An aspartate lies amid the leucines of a helical face on the CdiI immunity protein domain-containing protein from Pseudomonadota, placing a negative charge beside a nonpolar patch. This face is the target of a 115-residue nanobody.

Target sequence: MPFTPDSFVRLLQYGAHPCESPYSHKQIAEWCDTFWCQYLEVDGPPEIDVILPILTDVETQWDLYLANTFTLEELRSKSFENELMPVEWFNDWLSQALKLRVQNVGPDA

Starting nanobody: QLQLVESGGGLVQAGGSMRLSCAASRNIEDYIMGWHRQAPGKQRELVAKIIGDYTDYADSVKGRFTISRDNTKNTVYLQMNSLKVEDTAVYYCAATDIETAEKYWGQGTQVTVSS

This is the structural model for those sequences.
């Protein structure tokens, strides 16, 4: 997936429908972290700058989900490659991303 | 208010090893700890993270780098083995508060790998 707002929206749609997704929630979160890091100290185009907080929220909430859901013993012994966050979180992120995309569409964008 | 101070960086020959330390100003049990790096002219990238006892690594460093933590010393480590010139970067310690989601960054420590 290229690092674009359109790809982000598509990945959020996949996260909301995990049974039909070619990507795990872990993979989506890792993609979000990589995308966000491309712009950490660099001003991006307006359409990217507005989604950066959502990207960081997705990657951060993946880590917090593991920390808050599992005991230390489970964290030591389990694999999380196929673990799922609540799909409602992806619906909320998708709504945020779509709202910002509409608000930032202009003649020069 | 969490403060993070990295140490242990410097110059090392390719194929060598180096251990980075990140000292925290308070107990780190309730934080997700990690290491990022930023090479000259590139963006910062995740290197490793530790969530309780769960560790995860960037593909480029798997098998060569090991993250660990010592909660009694409020310290996180990055053991870097089989270093490559491509590992040359400023390495940053990062922490995420499990309760508030707030993120904290250290000042960074320079690692330079010479051929």
């Amino acid at each position: 997936m290229p690092f674009t707002p359109d790809s982000f929206v598509r990945l959020l749609q996949y996260g909301a429908h995990p049974c039909e997704s070619p990507y795990s929630h872990k993979q989506i979160a890792e993609w979000c972290d990589t995308f966000w890091c491309q712009y950490l100290e660099v001003d991006g185009p307006p359409e990217i700058d507005v989604i950066l907080p959502i990207l960081t929220d997705v990657e951060t909430q993946w880590d917090l989900y593991l920390a808050n859901t599992f005991t230390l013993e489970e964290l030591r012994s389990k694999s999380f490659e196929n673990e799922l966050m609540p799909v409602e979180w992806f619906n909320d992120w998708l709504s945020q991303a779509l709202k910002l995309r509409v608000q930032n569409v202009g003649p020069d964008a | 208010q969490l403060q993070l101070v990295e140490s242990g960086g410097g110059l090392v020959q390719a194929g060598g090893s180096m251990r980075l330390s990140c000292a925290a100003s308070r107990n780190i049990e309730d934080y997700i700890m990690g290491w990022h790096r930023q090479a000259p002219g590139k963006q910062r990238e995740l290197v490793a993270k530790i969530i309780g006892d769960y560790t995860d690594y960037a593909d480029s460093v798997k098998g060569r780098f090991t993250i660990s933590r010592d909660n009694t010393k409020n310290t996180v480590y990055l053991q870097m083995n089989s270093l490559k010139v491509e590992d040359t970067a400023v390495y940053y310690c990062a922490a995420t508060d499990i309760e508030t989601a707030e993120k904290y960054w250290g000042q960074g420590t320079q690692v330079t790998v010479s051929s």

Numbering runs sequentially along each chain, without an antibody scheme. The aspartate is the target's Asp63, and the binder initially meets it with Ile32 of CDR1 and Lys49 and Ile51 of CDR2. All structures and binding outcomes here are computer predictions, not measurements.

## Round 1: Tyr54→Leu

The binder's Tyr54, in CDR2, rests against the target's Leu66, Leu75 and Phe80. With leucine in its place, the modelled interaction gets much weaker. No reliable binding arrangement emerges, which suggests that hydrophobicity alone is insufficient here.

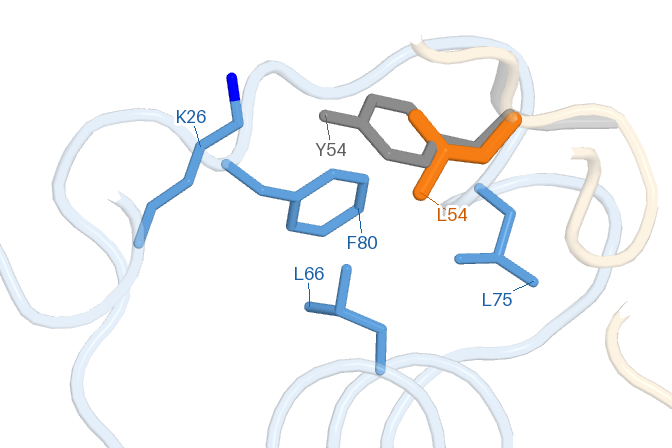
Tyr54→Leu laid onto the earlier pose, with the old side chain gray, the new one orange, and target residues including Leu66, Leu75 and Phe80 blue. These views use one predicted model apiece and draw its polar contacts as dashes; only those that persist from model to model count as bonds in the text.

## Round 2: Ile98→Phe

In CDR3, phenylalanine replaces Ile98, which touches the target's Leu64 and Ala67. The predicted interaction weakens. The ring keeps Leu64 but loses Ala67, so the compact, branched isoleucine probably fits this helix better.

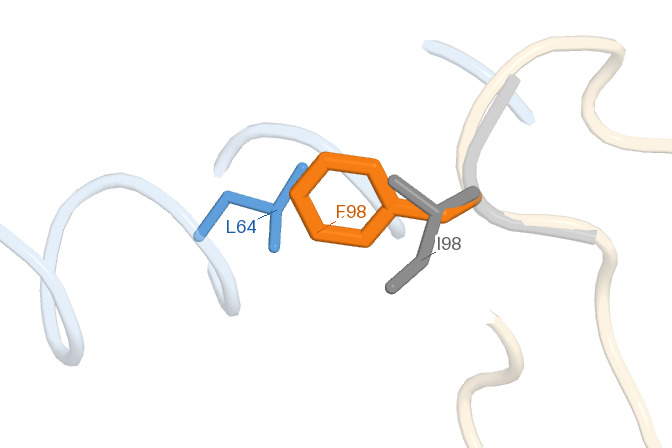
Ile98→Phe beside target Leu64, with the old binder laid onto the new pose.

## Round 3: Asp53→Glu

Asp53 of CDR2 lies against the target's Arg76. Lengthening it to glutamate makes the modelled interaction stronger, and this variant becomes the current lead. Glu53 retains the contact and adds a salt bridge to Arg76, presumably because the extra methylene brings the opposite charges within reach.

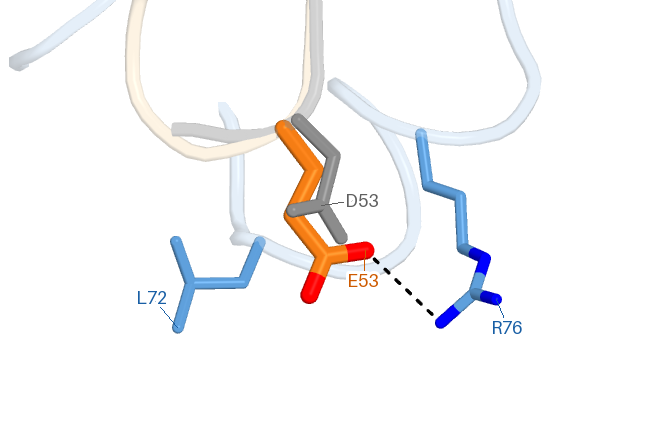
Asp53→Glu with target Leu72 and Arg76.

## Round 4: Tyr54→Arg

Arginine takes the place of the binder's Tyr54 against target Leu66, Leu75 and Phe80. The computed interaction is far weaker than the current lead's. The nanobody cannot be placed with confidence, and a flexible, charged side chain is plausibly a poor match for this nonpolar patch.

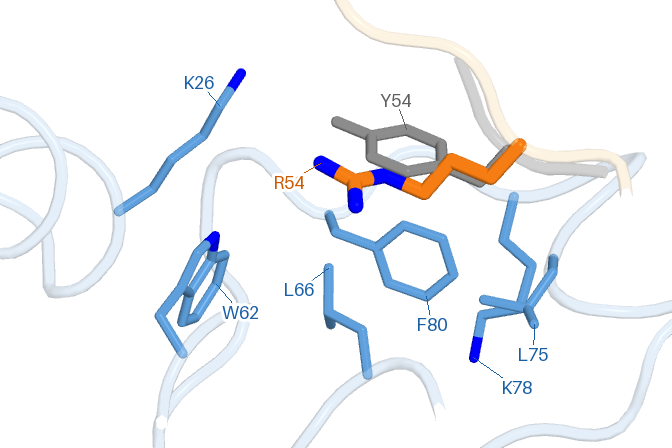
Arg54 from the Tyr54→Arg change, overlaid on the earlier pose near target Leu66, Leu75 and Phe80.

## Round 5: Tyr54→Phe

This change removes only the hydroxyl from the binder's Tyr54, whose partners are target Leu66, Leu75 and Phe80. The modelled interaction weakens sharply, leaving no dependable pose. The hydroxyl appears to matter, although tyrosine's packing contacts do not reveal why.

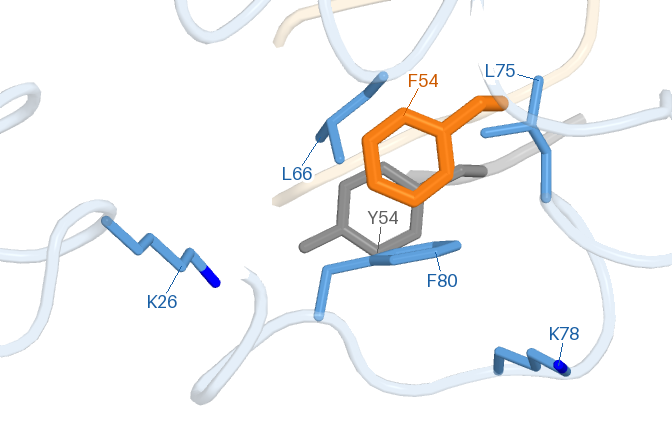
Tyr54→Phe among target Lys26, Leu66, Leu75, Lys78 and Phe80.

## Round 6: Lys49→His

The binder's Lys49 lies along target Asp63 and forms a salt bridge with it. Histidine here gives a much weaker predicted interaction. A hydrogen bond replaces the bridge, and the binder's Lys103 loses a hydrogen bond to target Thr60. Shorter and mostly neutral, histidine probably cannot complement the aspartate as lysine does.

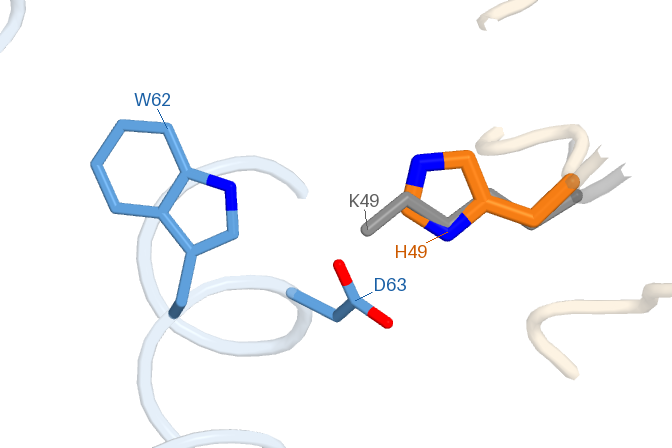
Lys49→His next to target Trp62 and Asp63.

## Round 7: Tyr54→Trp

Tryptophan puts a larger ring system where the binder's Tyr54 meets target Leu66, Leu75 and Phe80. The interaction comes out weaker in the model.

Trp54 keeps both leucines but trades Phe80 for Ala67. The binder's Ile51 loses target Leu66 and Ala67, and its Glu53 stops packing against Arg76. Farther away, binder Ala101, Lys103 and Trp105 gain target Thr60, Thr56 and Cys37, respectively. The added bulk seems to shift the nanobody at the expense of CDR2.

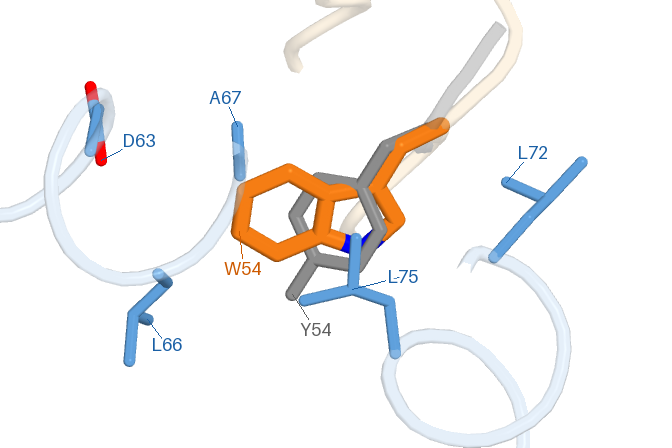
Tyr54→Trp near target Leu66, Ala67 and Leu75, with the old binder superimposed on the new pose.

## Round 8: Asp97→Leu

Asp97 of CDR3, which only grazes target Leu64, becomes leucine. The modelled interaction is essentially unchanged, so the current lead keeps aspartate. Leucine makes equally marginal contact, suggesting that this position contributes little to the interface.

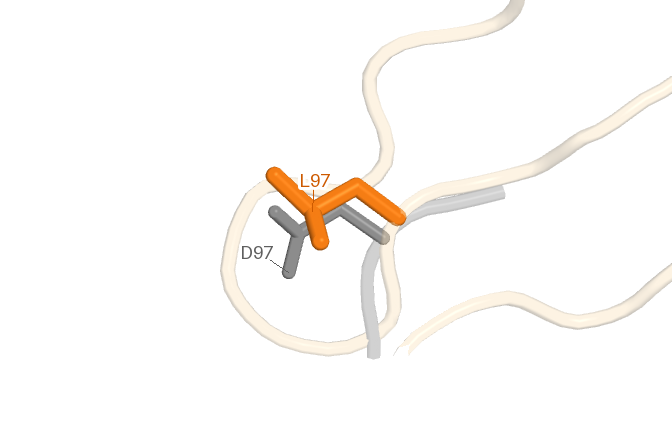
Asp97→Leu, with no target residue near enough to be drawn.

## Round 9: Tyr54→Asp

Aspartate is substituted for the binder's Tyr54, beside target Leu66, Leu75 and Phe80. A far weaker predicted interaction results, with no trustworthy placement of the nanobody. A short, charged side chain probably leaves the patch uncovered and is costly to bury.

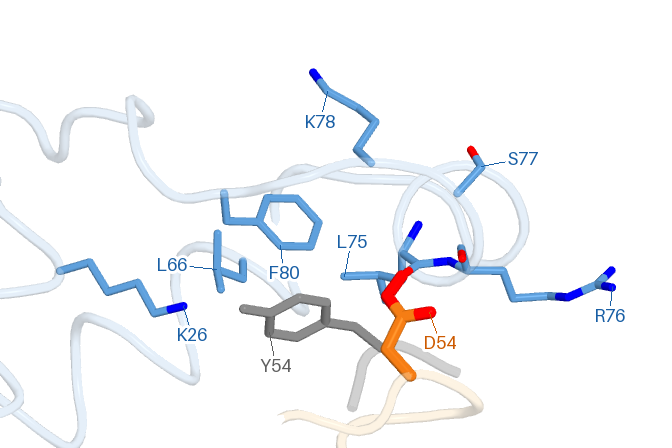
Tyr54→Asp with target residues including Leu66, Leu75, Arg76 and Phe80.

## Round 10: Lys103→Tyr

Lys103 in CDR3 makes a salt bridge to target Glu59 and a hydrogen bond to Thr60. Changing it to tyrosine weakens the modelled interaction. The ring settles against target Trp36, which apparently does not repay the loss of both polar links.

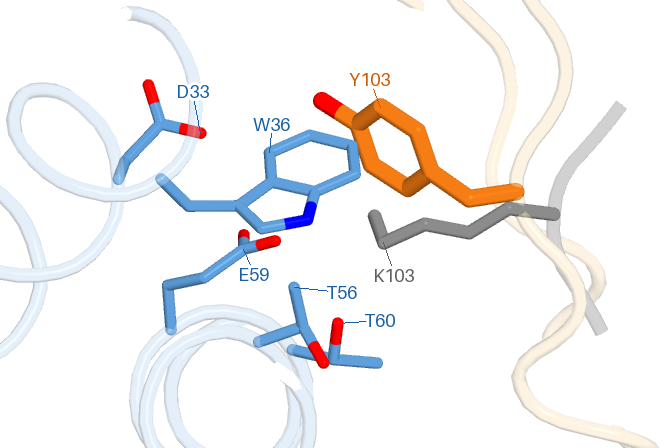
Lys103→Tyr near target Trp36, Glu59 and Thr60.

## Round 11: Gly52→Lys

Gly52 of CDR2 has no side chain and only brushes target Leu72 and Leu75. With lysine, the computed interaction grows stronger, and the change joins Glu53 in the current lead.

Lys52 lies across target Ala67, Leu72 and Leu75 and hydrogen-bonds to the Ala67 backbone. The binder's Glu53 gains contact with Leu75, while its Ile32 loses target Leu64. Lysine likely fills vacant space, its hydrocarbon stem suiting the nonpolar surface.

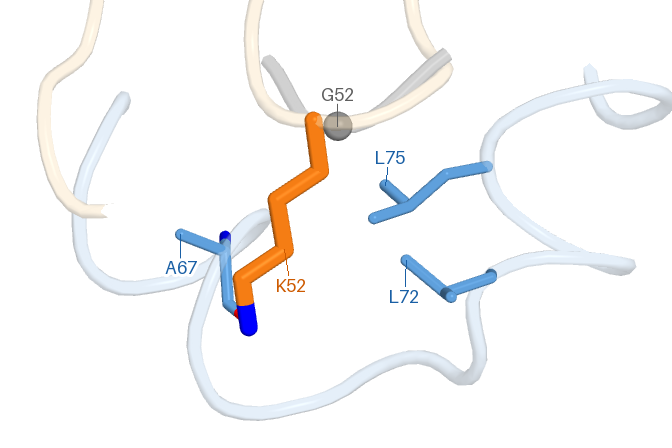
Gly52→Lys with target Ala67, Leu72 and Leu75.

## Round 12: Glu53→Gln

The binder's Glu53 now touches target Leu72, Leu75 and Arg76. Glutamine, similar in size but neutral, makes the modelled interaction much weaker. It retains only Leu72. The binder's Lys52 also loses Leu75, and its Lys103 loses the hydrogen bond to Thr60. Attraction to Arg76 may help seat the loop, even though the current lead no longer shows a direct salt bridge there.

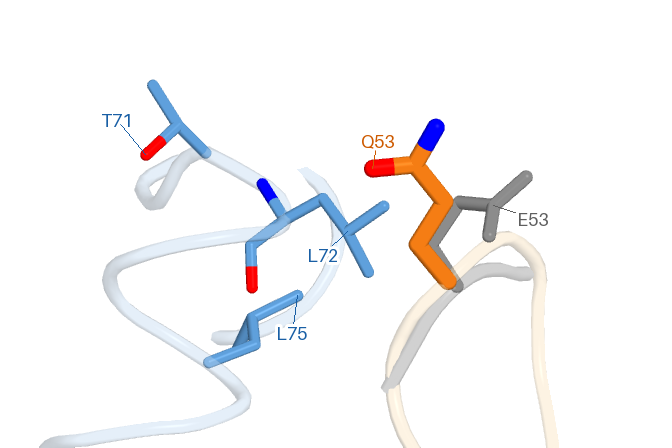
Glu53→Gln beside target Thr71, Leu72 and Leu75, with the old binder laid onto the new pose.

## Round 13: Ala101→Met

Methionine replaces Ala101 of CDR3, which scarcely reaches target Thr60 and Leu64. The predicted interaction becomes far weaker. Met101 packs against Thr60, and the binder's Ile32 regains Leu64, so the contacts do not account for the decline.

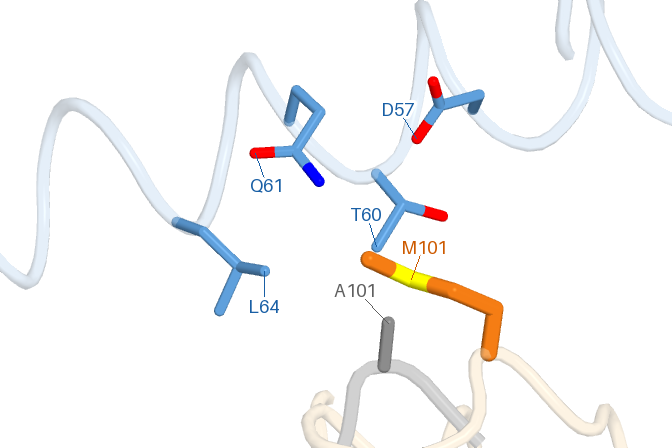
Ala101→Met among target Asp57, Thr60, Gln61 and Leu64.

## Round 14: Ile98→Tyr

In the current lead, Ile98 sits against target Ala67. When it becomes tyrosine, the modelled interaction weakens greatly. Tyr98 contacts target Leu64 instead, suggesting that this ring, like phenylalanine's, cannot occupy isoleucine's place.

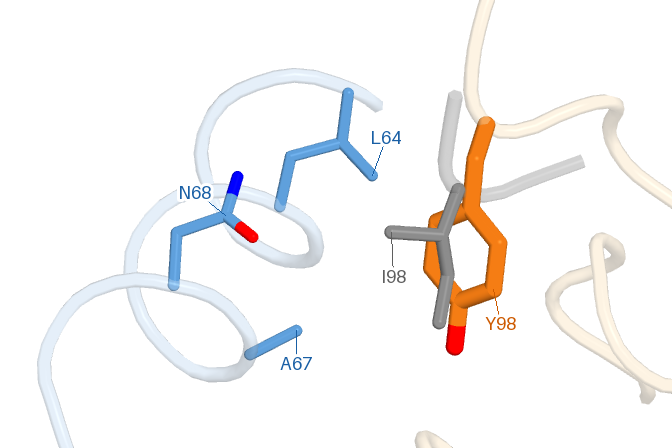
Ile98→Tyr with target Leu64, Ala67 and Asn68.

## Round 15: Ile98→Phe

Phenylalanine again replaces the binder's Ile98 next to target Ala67, now with Lys52 present. This time the computed interaction is much weaker. Phe98 exchanges Ala67 for target Leu64, which the binder's Ile32 also regains. Each aromatic tried here gives up Ala67, pointing to a mismatch of shape.

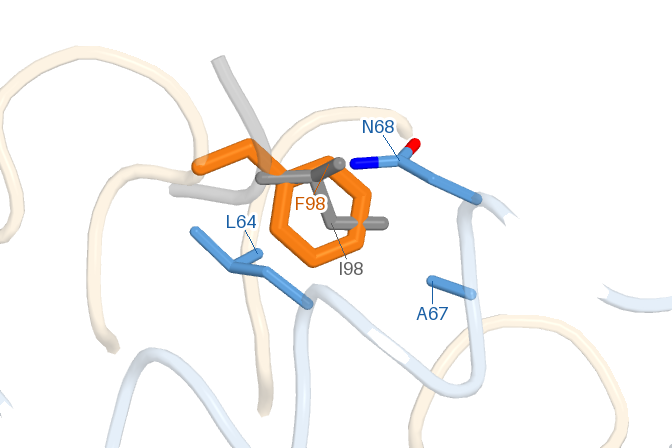
Ile98→Phe alongside target Leu64, Ala67 and Asn68.

## Round 16: Tyr54→Trp

Tryptophan is tried in the Lys52 background, where the binder's Tyr54 still rests on target Leu66, Leu75 and Phe80. The modelled interaction gets far weaker. Trp54 keeps these partners and adds target Lys26, but the binder's Lys52 stops packing against Ala67 and its Glu53 loses Leu75. Once more, the larger ring appears to dislodge its neighbours.

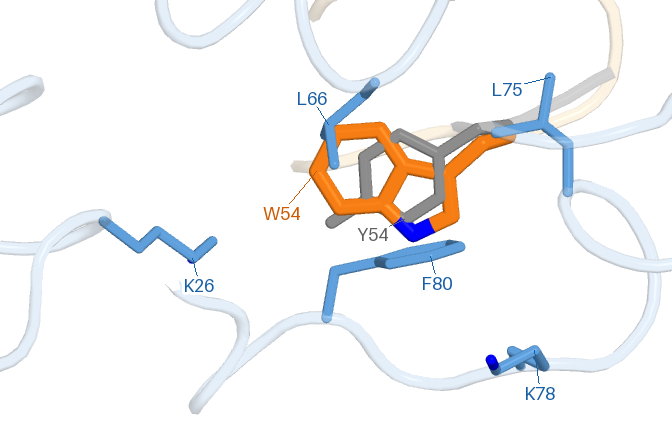
Tyr54→Trp with target residues including Lys26, Leu66, Leu75 and Phe80.

## What the target asks of a binder

The best design is the lead from round 11, carrying Asp53→Glu and Gly52→Lys. Its modelled interaction is much stronger than the starting nanobody's, and its interface is predicted with moderate confidence.

Final nanobody: QLQLVESGGGLVQAGGSMRLSCAASRNIEDYIMGWHRQAPGKQRELVAKIIKEYTDYADSVKGRFTISRDNTKNTVYLQMNSLKVEDTAVYYCAATDIETAEKYWGQGTQVTVSS

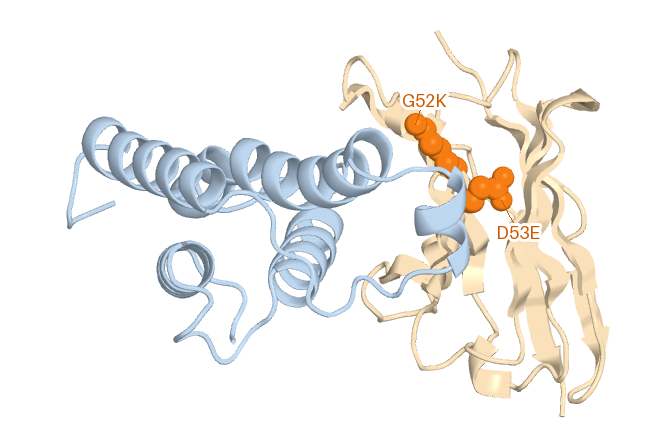
The whole final complex, with the target pale blue, the binder pale orange and the side chains that differ from the start as orange spheres.

The predictions favor a binder anchored by CDR2. Position 49 calls for lysine to pair with target Asp63, and position 52 for a lysine spanning Ala67, Leu72 and Leu75. Position 53 prefers glutamate's length and charge near target Arg76, and position 54 prefers tyrosine over every alternative tried against Leu66, Leu75 and Phe80. In CDR3, they favor compact isoleucine at 98 against target Ala67 and lysine at 103 for Glu59 and Thr60.

The changes predicted to be worth avoiding are those that remove the charge at binder positions 49, 53 or 103, replace Tyr54 even with another aromatic, or put a ring at 98 or methionine at 101.